# Fitting a nanobody to a Luteolibacter ester cyclase

The surface this nanobody covers on a Luteolibacter ester cyclase combines an aromatic patch, several glutamates and a loop rich in proline and glycine. Every structure and binding effect here comes from computation, not measurement.

Target: MSIRTPSEVGRLWFGDMWNKRDTDLLRELMAPDATGIFEGGRTMTGPDDFIAFQREFLEAVPDLKVELLKSVSEGDEICVHWRGTGNHCGPGLGCPPSNKDIEFEGVTWLTVKNGQIVAGQDFWNQGGLMQHVGAV

Starting nanobody: EVQLVESGGGLVQPGGSLRLSCAASGYTFSLLIMGWYRQAPGKGREFVAAIYTDGRTKYADSVKGRFTISRDNSKNTVYLQMNSLRAEDTAVYYCAAFIPGRLLGKYWGQGTQVTVSS

This is the structural model for those sequences.
């Protein structure tokens, strides 16, 4: 099949794209002008912005593992419940390395058209993670 | 936008001392966590020292007892006093700032070269 469903896109995004650090797959899965909203309403546009975000997060947590826990889709929309785990041994997450193990969960809402993400928004307990690593 | 400018690097003999400075602007300095990192040729950037908003400090094991980080909030400046310098301390030293509570609130200076050589 040449066009991925929203469920296939979600599974790849929260699977091989993150876990294999696969930026080529990231560019396949995300439309060039896709918009994302995260961290206090801040927006991103396109794959290059997300690759930069991914790089910064992976600098802080080089062993990050992402697990898709559950998803539901309807039409062009998919909502994914995911878990991230790793060790904060690099700089980032708002502070120098804490060397603490981290575990956090969230939900991502994606709009997928023609096999590509065109819009997305994350909902997760960022404040709890920041407090755990000692950033706040 | 936090901007960081390092100074104080140079050439020094083994056993010598240098003091690095980093001036910060574009954010309330007393609310920043400040740090120093270094990068030797062919190596990744490694942690050296950090100073938190409440004055707590942390050091890499390789520099404990030789390096001291401090801050002067009235001058928006963080310092790294480097004593008993060794050849392995040769690197580009980078100032870092973190805005607590921000996922993408990490900022780097341009770096200053420290060379420890006879």
């Amino acid at each position: 099949m040449s066009i991925r469903t929203p469920s296939e896109v979600g599974r790849l995004w929260f699977g091989d794209m993150w876990n294999k650090r696969d930026t080529d797959l990231l560019r396949e899965l995300m439309a060039p002008d896709a918009t994302g909203i995260f961290e206090g309403g801040r927006t991103m546009t396109g794959p290059d912005d997300f690759i930069a975000f991914q790089r910064e997060f992976l600098e802080a947590v080089p062993d990050l593992k992402v697990e898709l826990l559950k998803s539901v889709s309807e039409g062009d929309e998919i909502c994914v419940h995911w878990r991230g785990t790793g060790n904060h041994c690099g700089p980032g997450l708002g502070c120098p390395p804490s060397n603490k193990d981290i575990e956090f969960e969230g939900v991502t809402w994606l709009t997928v058209k023609n096999g590509q993400i065109v819009a997305g928004q994350d909902f997760w307990n960022q404040g709890g993670l920041m407090q755990h690593v000692g950033a706040v | 936008e936090v901007q960081l400018v390092e100074s104080g690097g140079g050439l020094v003999q083994p056993g010598g001392s240098l003091r690095l400075s980093c001036a910060a602007s574009g954010y309330t300095f007393s609310l920043l966590i400040m740090g120093w990192y270094r990068q030797a040729p062919g190596k990744g950037r490694e942690f050296v020292a950090a100073i938190y908003t409440d004055g707590r400090t942390k050091y890499a094991d390789s520099v404990k007892g030789r390096f001291t980080i401090s801050r002067d909030n009235s001058k928006n400046t963080v310092y790294l006093q480097m004593n008993s310098l060794r050849a392995e301390d040769t690197a580009v030293y980078y100032c870092a700032a973190f805005i607590p509570g921000r996922l993408l609130g990490k900022y780097w200076g341009q770096g200053t070269q420290v060379t420890v050589s006879s």

Numbering is sequential along each chain. Each variant is made from the incumbent, the best design so far.

## 1. F98H and L103Y

In the binder's CDR3 loop, Phe98 rests on the target's Pro91–Pro96 loop, and Leu103 meets target Phe38, Phe53, Phe57 and Trp124. Do F98H and L103Y improve or worsen binding?

Prediction: Neither; the pair looks neutral, and the starting design stays.

His98 keeps the loop contacts and hydrogen-bonds to the backbone of target Cys95. Tyr103 leaves target Phe38 and Phe53, reaches Gln126, and swaps a hydrogen bond with Glu39 for one with Leu93. Gains and losses may cancel.

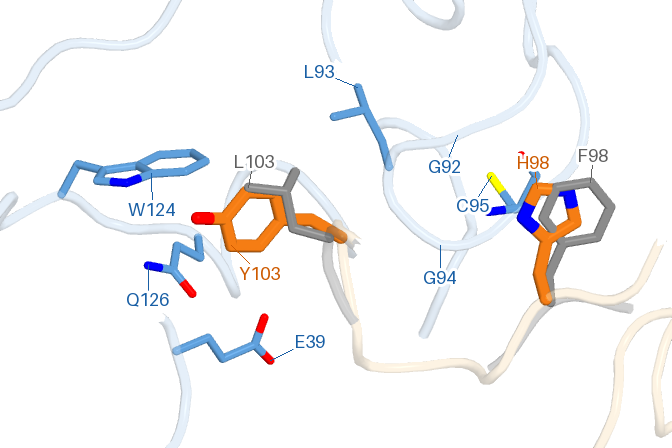
F98H and L103Y near target Leu93, Cys95 and Trp124, with old side chains gray, new ones orange and target residues blue. These views use one predicted model apiece and draw its polar contacts as dashes; some don't hold up in repeat predictions, and the text doesn't count them.

## 2. K106A

Binder Lys106, in CDR3, forms a salt bridge with target Glu59, and both touches Pro91 and hydrogen-bonds to its backbone. Would K106A hurt the binder's grip?

Prediction: Yes, it would weaken binding greatly. The incumbent stays.

No reliable bound arrangement emerges. Alanine is probably too small to support the junction between the target's helix and loop.

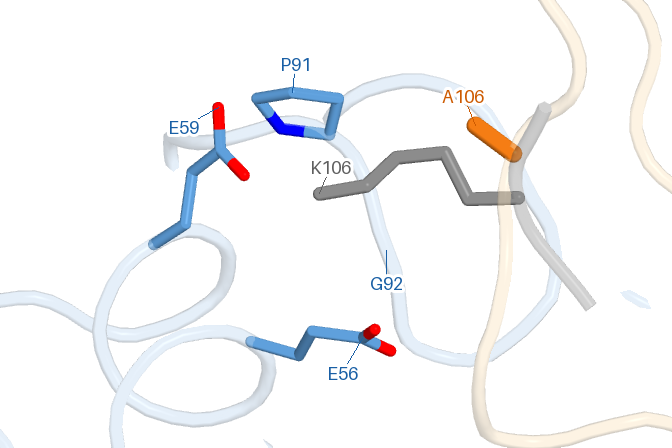
K106A near target Glu56, Glu59 and Pro91.

## 3. A50D, F98W and L103I

Binder Ala50, in CDR2, and Phe98 both touch target Pro96, while binder Leu103 occupies the aromatic patch. Should we expect A50D, F98W and L103I to leave binding intact or change it?

Prediction: Change it, much for the worse. None is kept.

The binder cannot be placed with confidence. A charge against proline, a bulkier ring or altered branching could each be responsible.

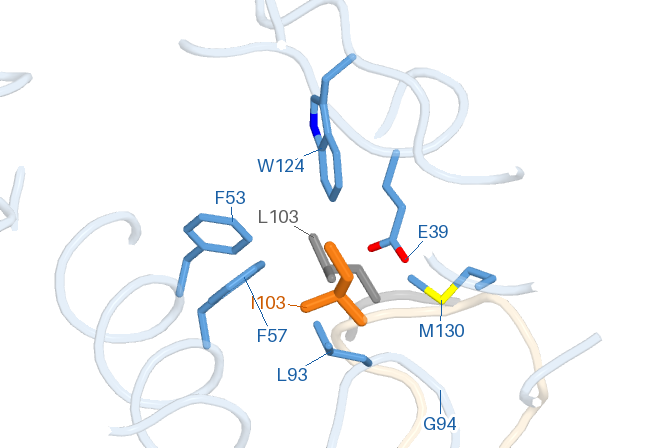
L103I near target Phe53, Phe57 and Trp124.

## 4. Y52L and L103V

Binder Tyr52, in CDR2, lies against target Pro96, and binder Leu103 reaches target Leu93 and Met130 as well as the aromatics. Which binds more strongly, the Y52L and L103V variant or the incumbent?

Prediction: The incumbent, which stays.

Leu52 finds no lasting contact, and Val103 loses target Phe38, Leu93 and Met130. Reduced packing at either position plausibly outweighs a new hydrogen bond from the binder's Gly101 backbone to target Gln126.

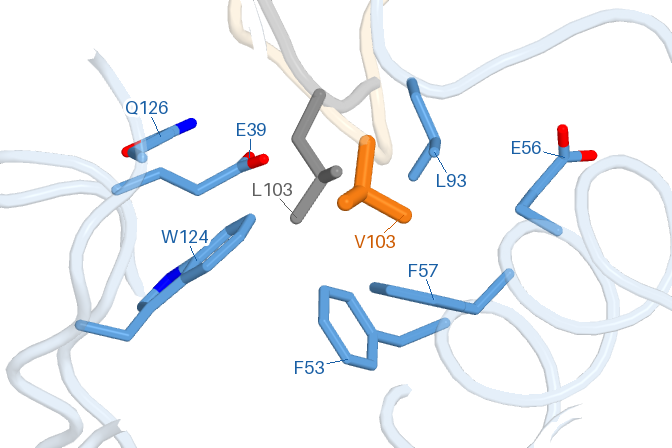
L103V near target Phe53, Phe57 and Leu93.

## 5. G101N, L104M and K106L

In CDR3, Gly101 grazes target Gln126 and Met130, Leu104 sits on target Phe38, Phe53 and Glu56, and Lys106 pairs with target Glu59. Do G101N, L104M and K106L improve or worsen binding?

Prediction: They improve it, and all three enter the incumbent.

Asn101 remains peripheral, and Met104 exchanges target Glu56 for Ala52. Leu106 gives up the salt bridge but lies against target Glu56 and Pro91, while the backbones of binder residues 105 and 106 hydrogen-bond to that glutamate. The lysine's charge thus appears dispensable, though no single replacement can take the credit.

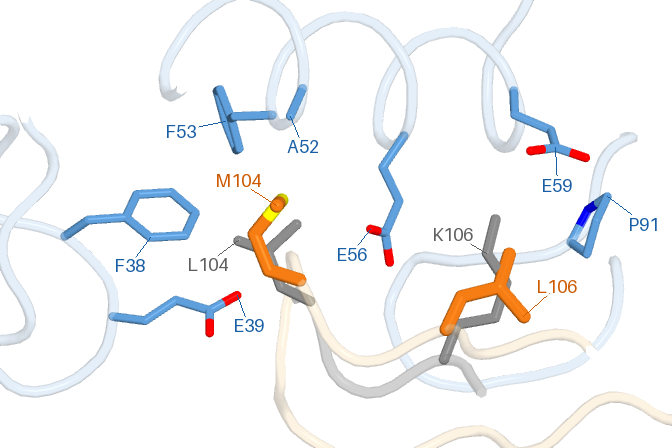
L104M and K106L near target Ala52, Phe53, Glu56 and Pro91.

## 6. P100D

Binder Pro100, in CDR3, only brushes target Gly94, Ala135 and Val136. Would P100D loosen the binder's hold?

Prediction: Yes, it would weaken binding, so proline stays.

Asp100 skims only target Gly94, and binder residues 103 and 104 lose their backbone hydrogen bonds to target Glu39. Proline's rigid ring may help shape CDR3 despite making little contact itself.

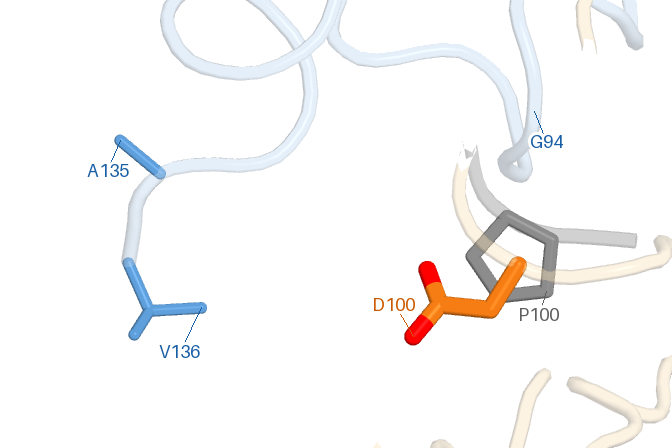
P100D near target Gly94, Ala135 and Val136.

## 7. I99T, L103P and G105W

In CDR3, Ile99 grazes target Gly94, Leu103 fills the aromatic patch, and the Gly105 backbone bonds to target Glu56. Should I99T, L103P and G105W preserve binding or change it?

Prediction: Change it, sharply for the worse. The incumbent stays.

No convincing complex forms, so explanations are tentative. Proline removes a backbone hydrogen-bond donor, and tryptophan may not fit where glycine sits.

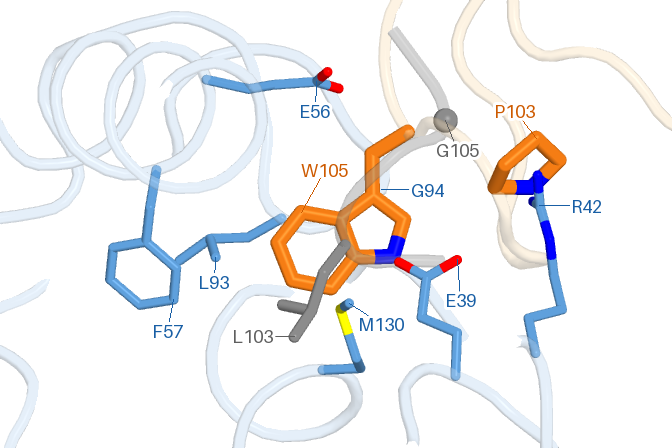
L103P and G105W laid onto the earlier design's pose, near target Glu39, Glu56 and Phe57.

## 8. Y52F and M104L

Binder Tyr52 touches target Pro96, and binder Met104 covers target Phe38, Ala52 and Phe53. Rank Y52F with M104L against the incumbent: which binds more strongly?

Prediction: The incumbent does, and neither replacement is kept.

Phe52 still meets target Pro96, while Leu104 trades target Phe38 and Ala52 for Arg42 and Glu56. Flexible methionine may suit that nonpolar surface better, but the missing tyrosine hydroxyl could also matter.

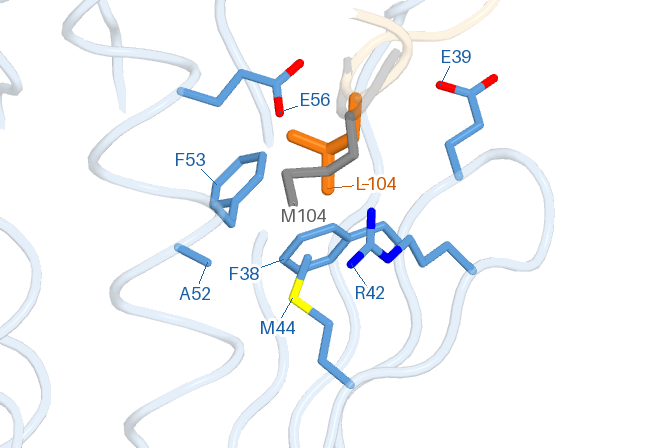
M104L near target Phe38, Arg42, Ala52 and Phe53.

## 9. N101T

Binder Asn101 lightly touches target Gly94, Gln126, Met130 and Val136. Does N101T improve or worsen binding?

Prediction: It improves it, and Thr101 is carried forward.

Thr101 also makes little contact. Binder Pro100 settles on target Ala135, while binder Leu103 loses target Glu39 and Met130. These contacts do not clearly explain the gain; branched threonine may steady the loop.

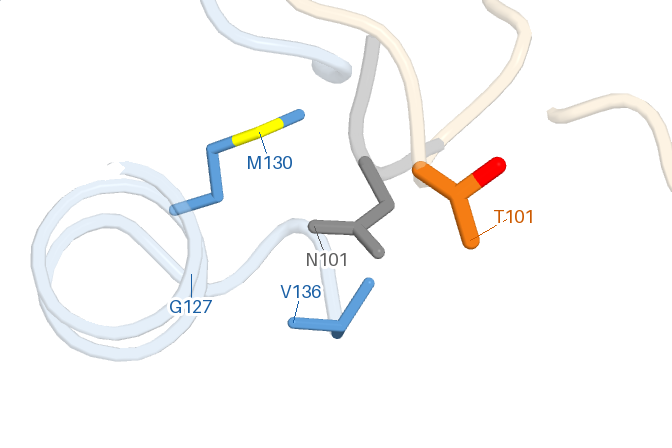
N101T near target Gly127, Met130 and Val136.

## 10. A50F

The methyl group of binder Ala50 lies against target Pro96. Would A50F hurt the binder's grip?

Prediction: Yes, severely. Alanine stays.

Phe50 touches the same proline and gains no new partner. The contacts leave the loss unexplained, but a large ring may crowd the face that receives the target's loop.

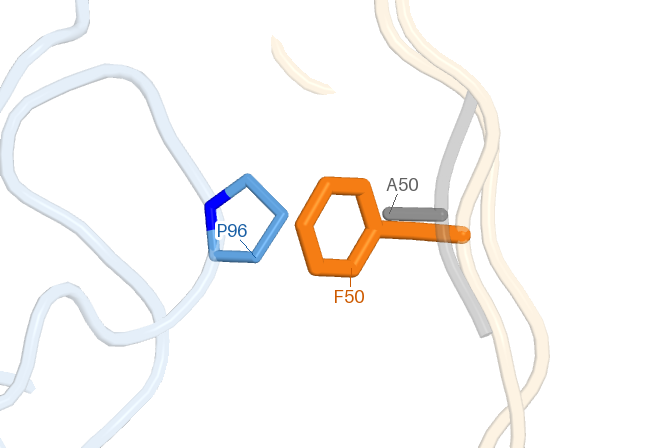
A50F beside target Pro96.

## 11. L106S

Binder Leu106 leans on target Pro91, and its backbone bonds to target Glu56. Should we expect L106S to leave binding intact or change it?

Prediction: Change it, greatly for the worse. The incumbent stays.

Ser106 holds no steady contact, and binder Met104 loses target Phe38, although binder Arg45 gains a salt bridge to target Glu59. Like alanine, serine seems too small here.

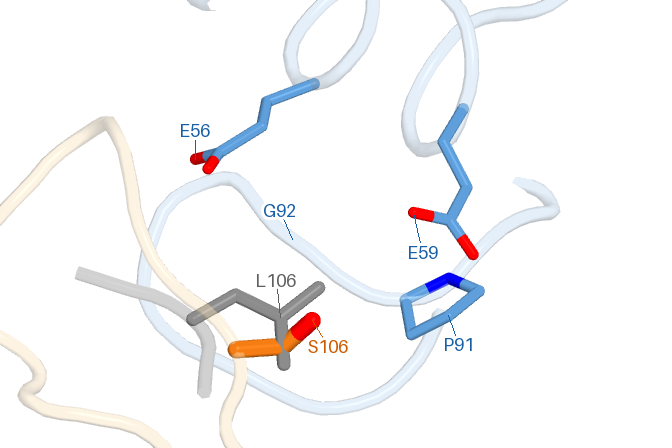
L106S near target Glu56, Glu59 and Pro91.

## 12. F98H and L106T

Binder Phe98 spans target Pro91, Gly94, Cys95 and Pro96, and binder Leu106 links target Pro91 and Glu56. Which binds more strongly, the F98H and L106T variant or the incumbent?

Prediction: The variant appears stronger and becomes the incumbent.

His98 preserves the loop packing, and binder Tyr37 gains target Pro97. Thr106 leaves target Pro91 but keeps the backbone bond to Glu56, perhaps because it has a branch that serine lacks. Neither replacement's contribution is isolated.

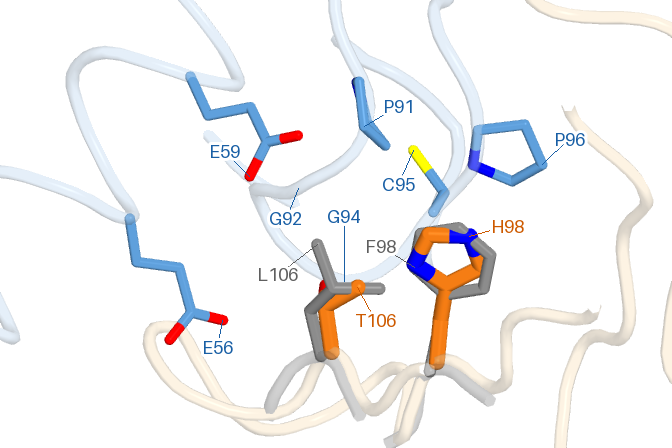
F98H and L106T near target Glu56, Pro91 and Pro96.

## 13. P100Y, L103Y and T106L

Binder Pro100 rests on target Ala135, binder Leu103 sits among the aromatics, and the binder's Thr106 backbone bonds to target Glu56. Do P100Y, L103Y and T106L improve or worsen binding?

Prediction: They worsen it, and none is kept.

Tyr103 adds backbone bonds with target Leu93 and Gly94, and Leu106 regains target Pro91. However, Tyr100 makes only glancing contact, and binder Ile33 and Met104 lose target Cys95 and Ala52, respectively. CDR3 may be seated less favorably.

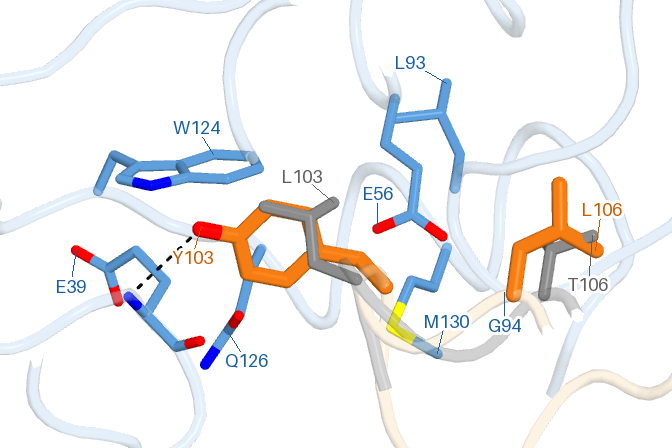
L103Y and T106L near target Glu56, Leu93 and Gly94.

## 14. L103Y and T106L

Binder Leu103 contacts target Phe53, Phe57, Leu93, Trp124 and Gln126, while binder Thr106 holds target Glu56. Would L103Y and T106L alone hurt the grip?

Prediction: No, binding should hold steady. The incumbent stays.

Tyr103 adds target Glu39 and Met130, and Leu106 reaches target Pro91, but binder Gly105 loses its bond to target Glu56. Only P100Y separates this variant from the previous one, which points to losing that proline as the earlier cost.

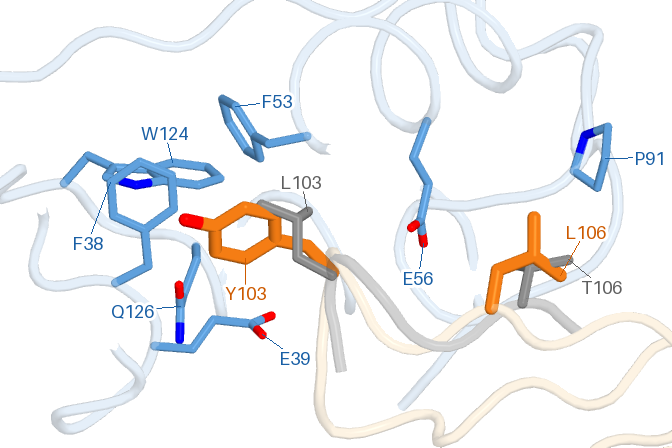
L103Y and T106L near target Glu39, Glu56 and Pro91.

## 15. R102K, L103M and T106E

In CDR3, Arg102 skims target Gly94 and Met130, Leu103 covers the aromatic patch, and Thr106 bonds to target Glu56. Should R102K, L103M and T106E leave binding intact or change it?

Prediction: Change it, far for the worse. None is kept.

Lys102 remains marginal, and Met103 loses target Phe53 while gaining Met130. Glu106 sits close to target Glu59, and the backbone bonds to target Glu56 disappear. Charge repulsion is a plausible cause, though it is not tested alone.

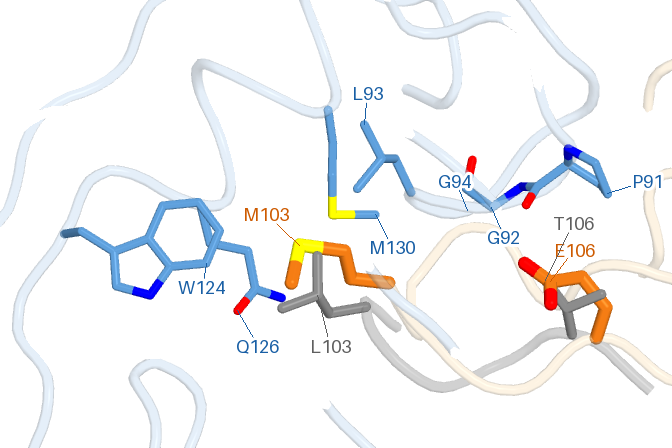
L103M and T106E near target Pro91, Gly92 and Trp124.

## What this target wants

The best design is variant 12, carrying F98H, G101T, L104M and K106T relative to the start. It is predicted to bind far better, with a confidently modelled interface.

Final nanobody: EVQLVESGGGLVQPGGSLRLSCAASGYTFSLLIMGWYRQAPGKGREFVAAIYTDGRTKYADSVKGRFTISRDNSKNTVYLQMNSLRAEDTAVYYCAAHIPTRLMGTYWGQGTQVTVSS

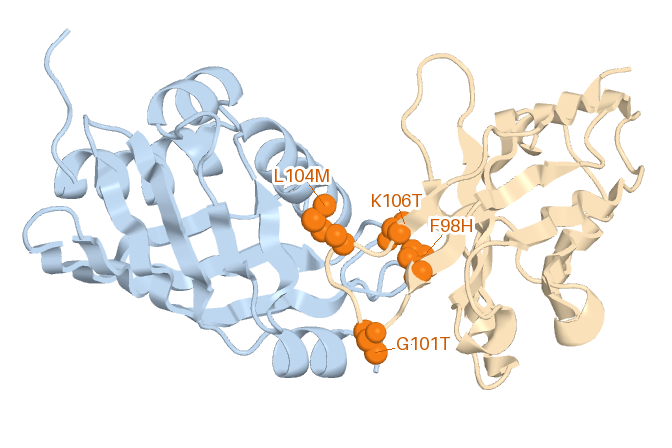
The final complex, with the target pale blue, the binder pale orange and side chains that differ from the start as orange spheres.

The predictions favor cradling the target's Pro91–Pro97 loop with binder Ile33, Tyr37, Phe47, Tyr52 and Trp108, a small alanine at 50, and histidine or phenylalanine at 98.

In CDR3, they favor proline at 100 and threonine at 101, leucine at 103 against the aromatic patch (tyrosine appears tolerated), and methionine at 104 against the target's helix. Glycine at 105 and threonine or leucine at 106 allow backbone bonds to target Glu56.

They argue against phenylalanine at binder position 50, aspartate or tyrosine at 100, and alanine or serine at 106. Acidic residues at 50 or 106 and proline at 103 also look risky, although that evidence comes only from combined replacements.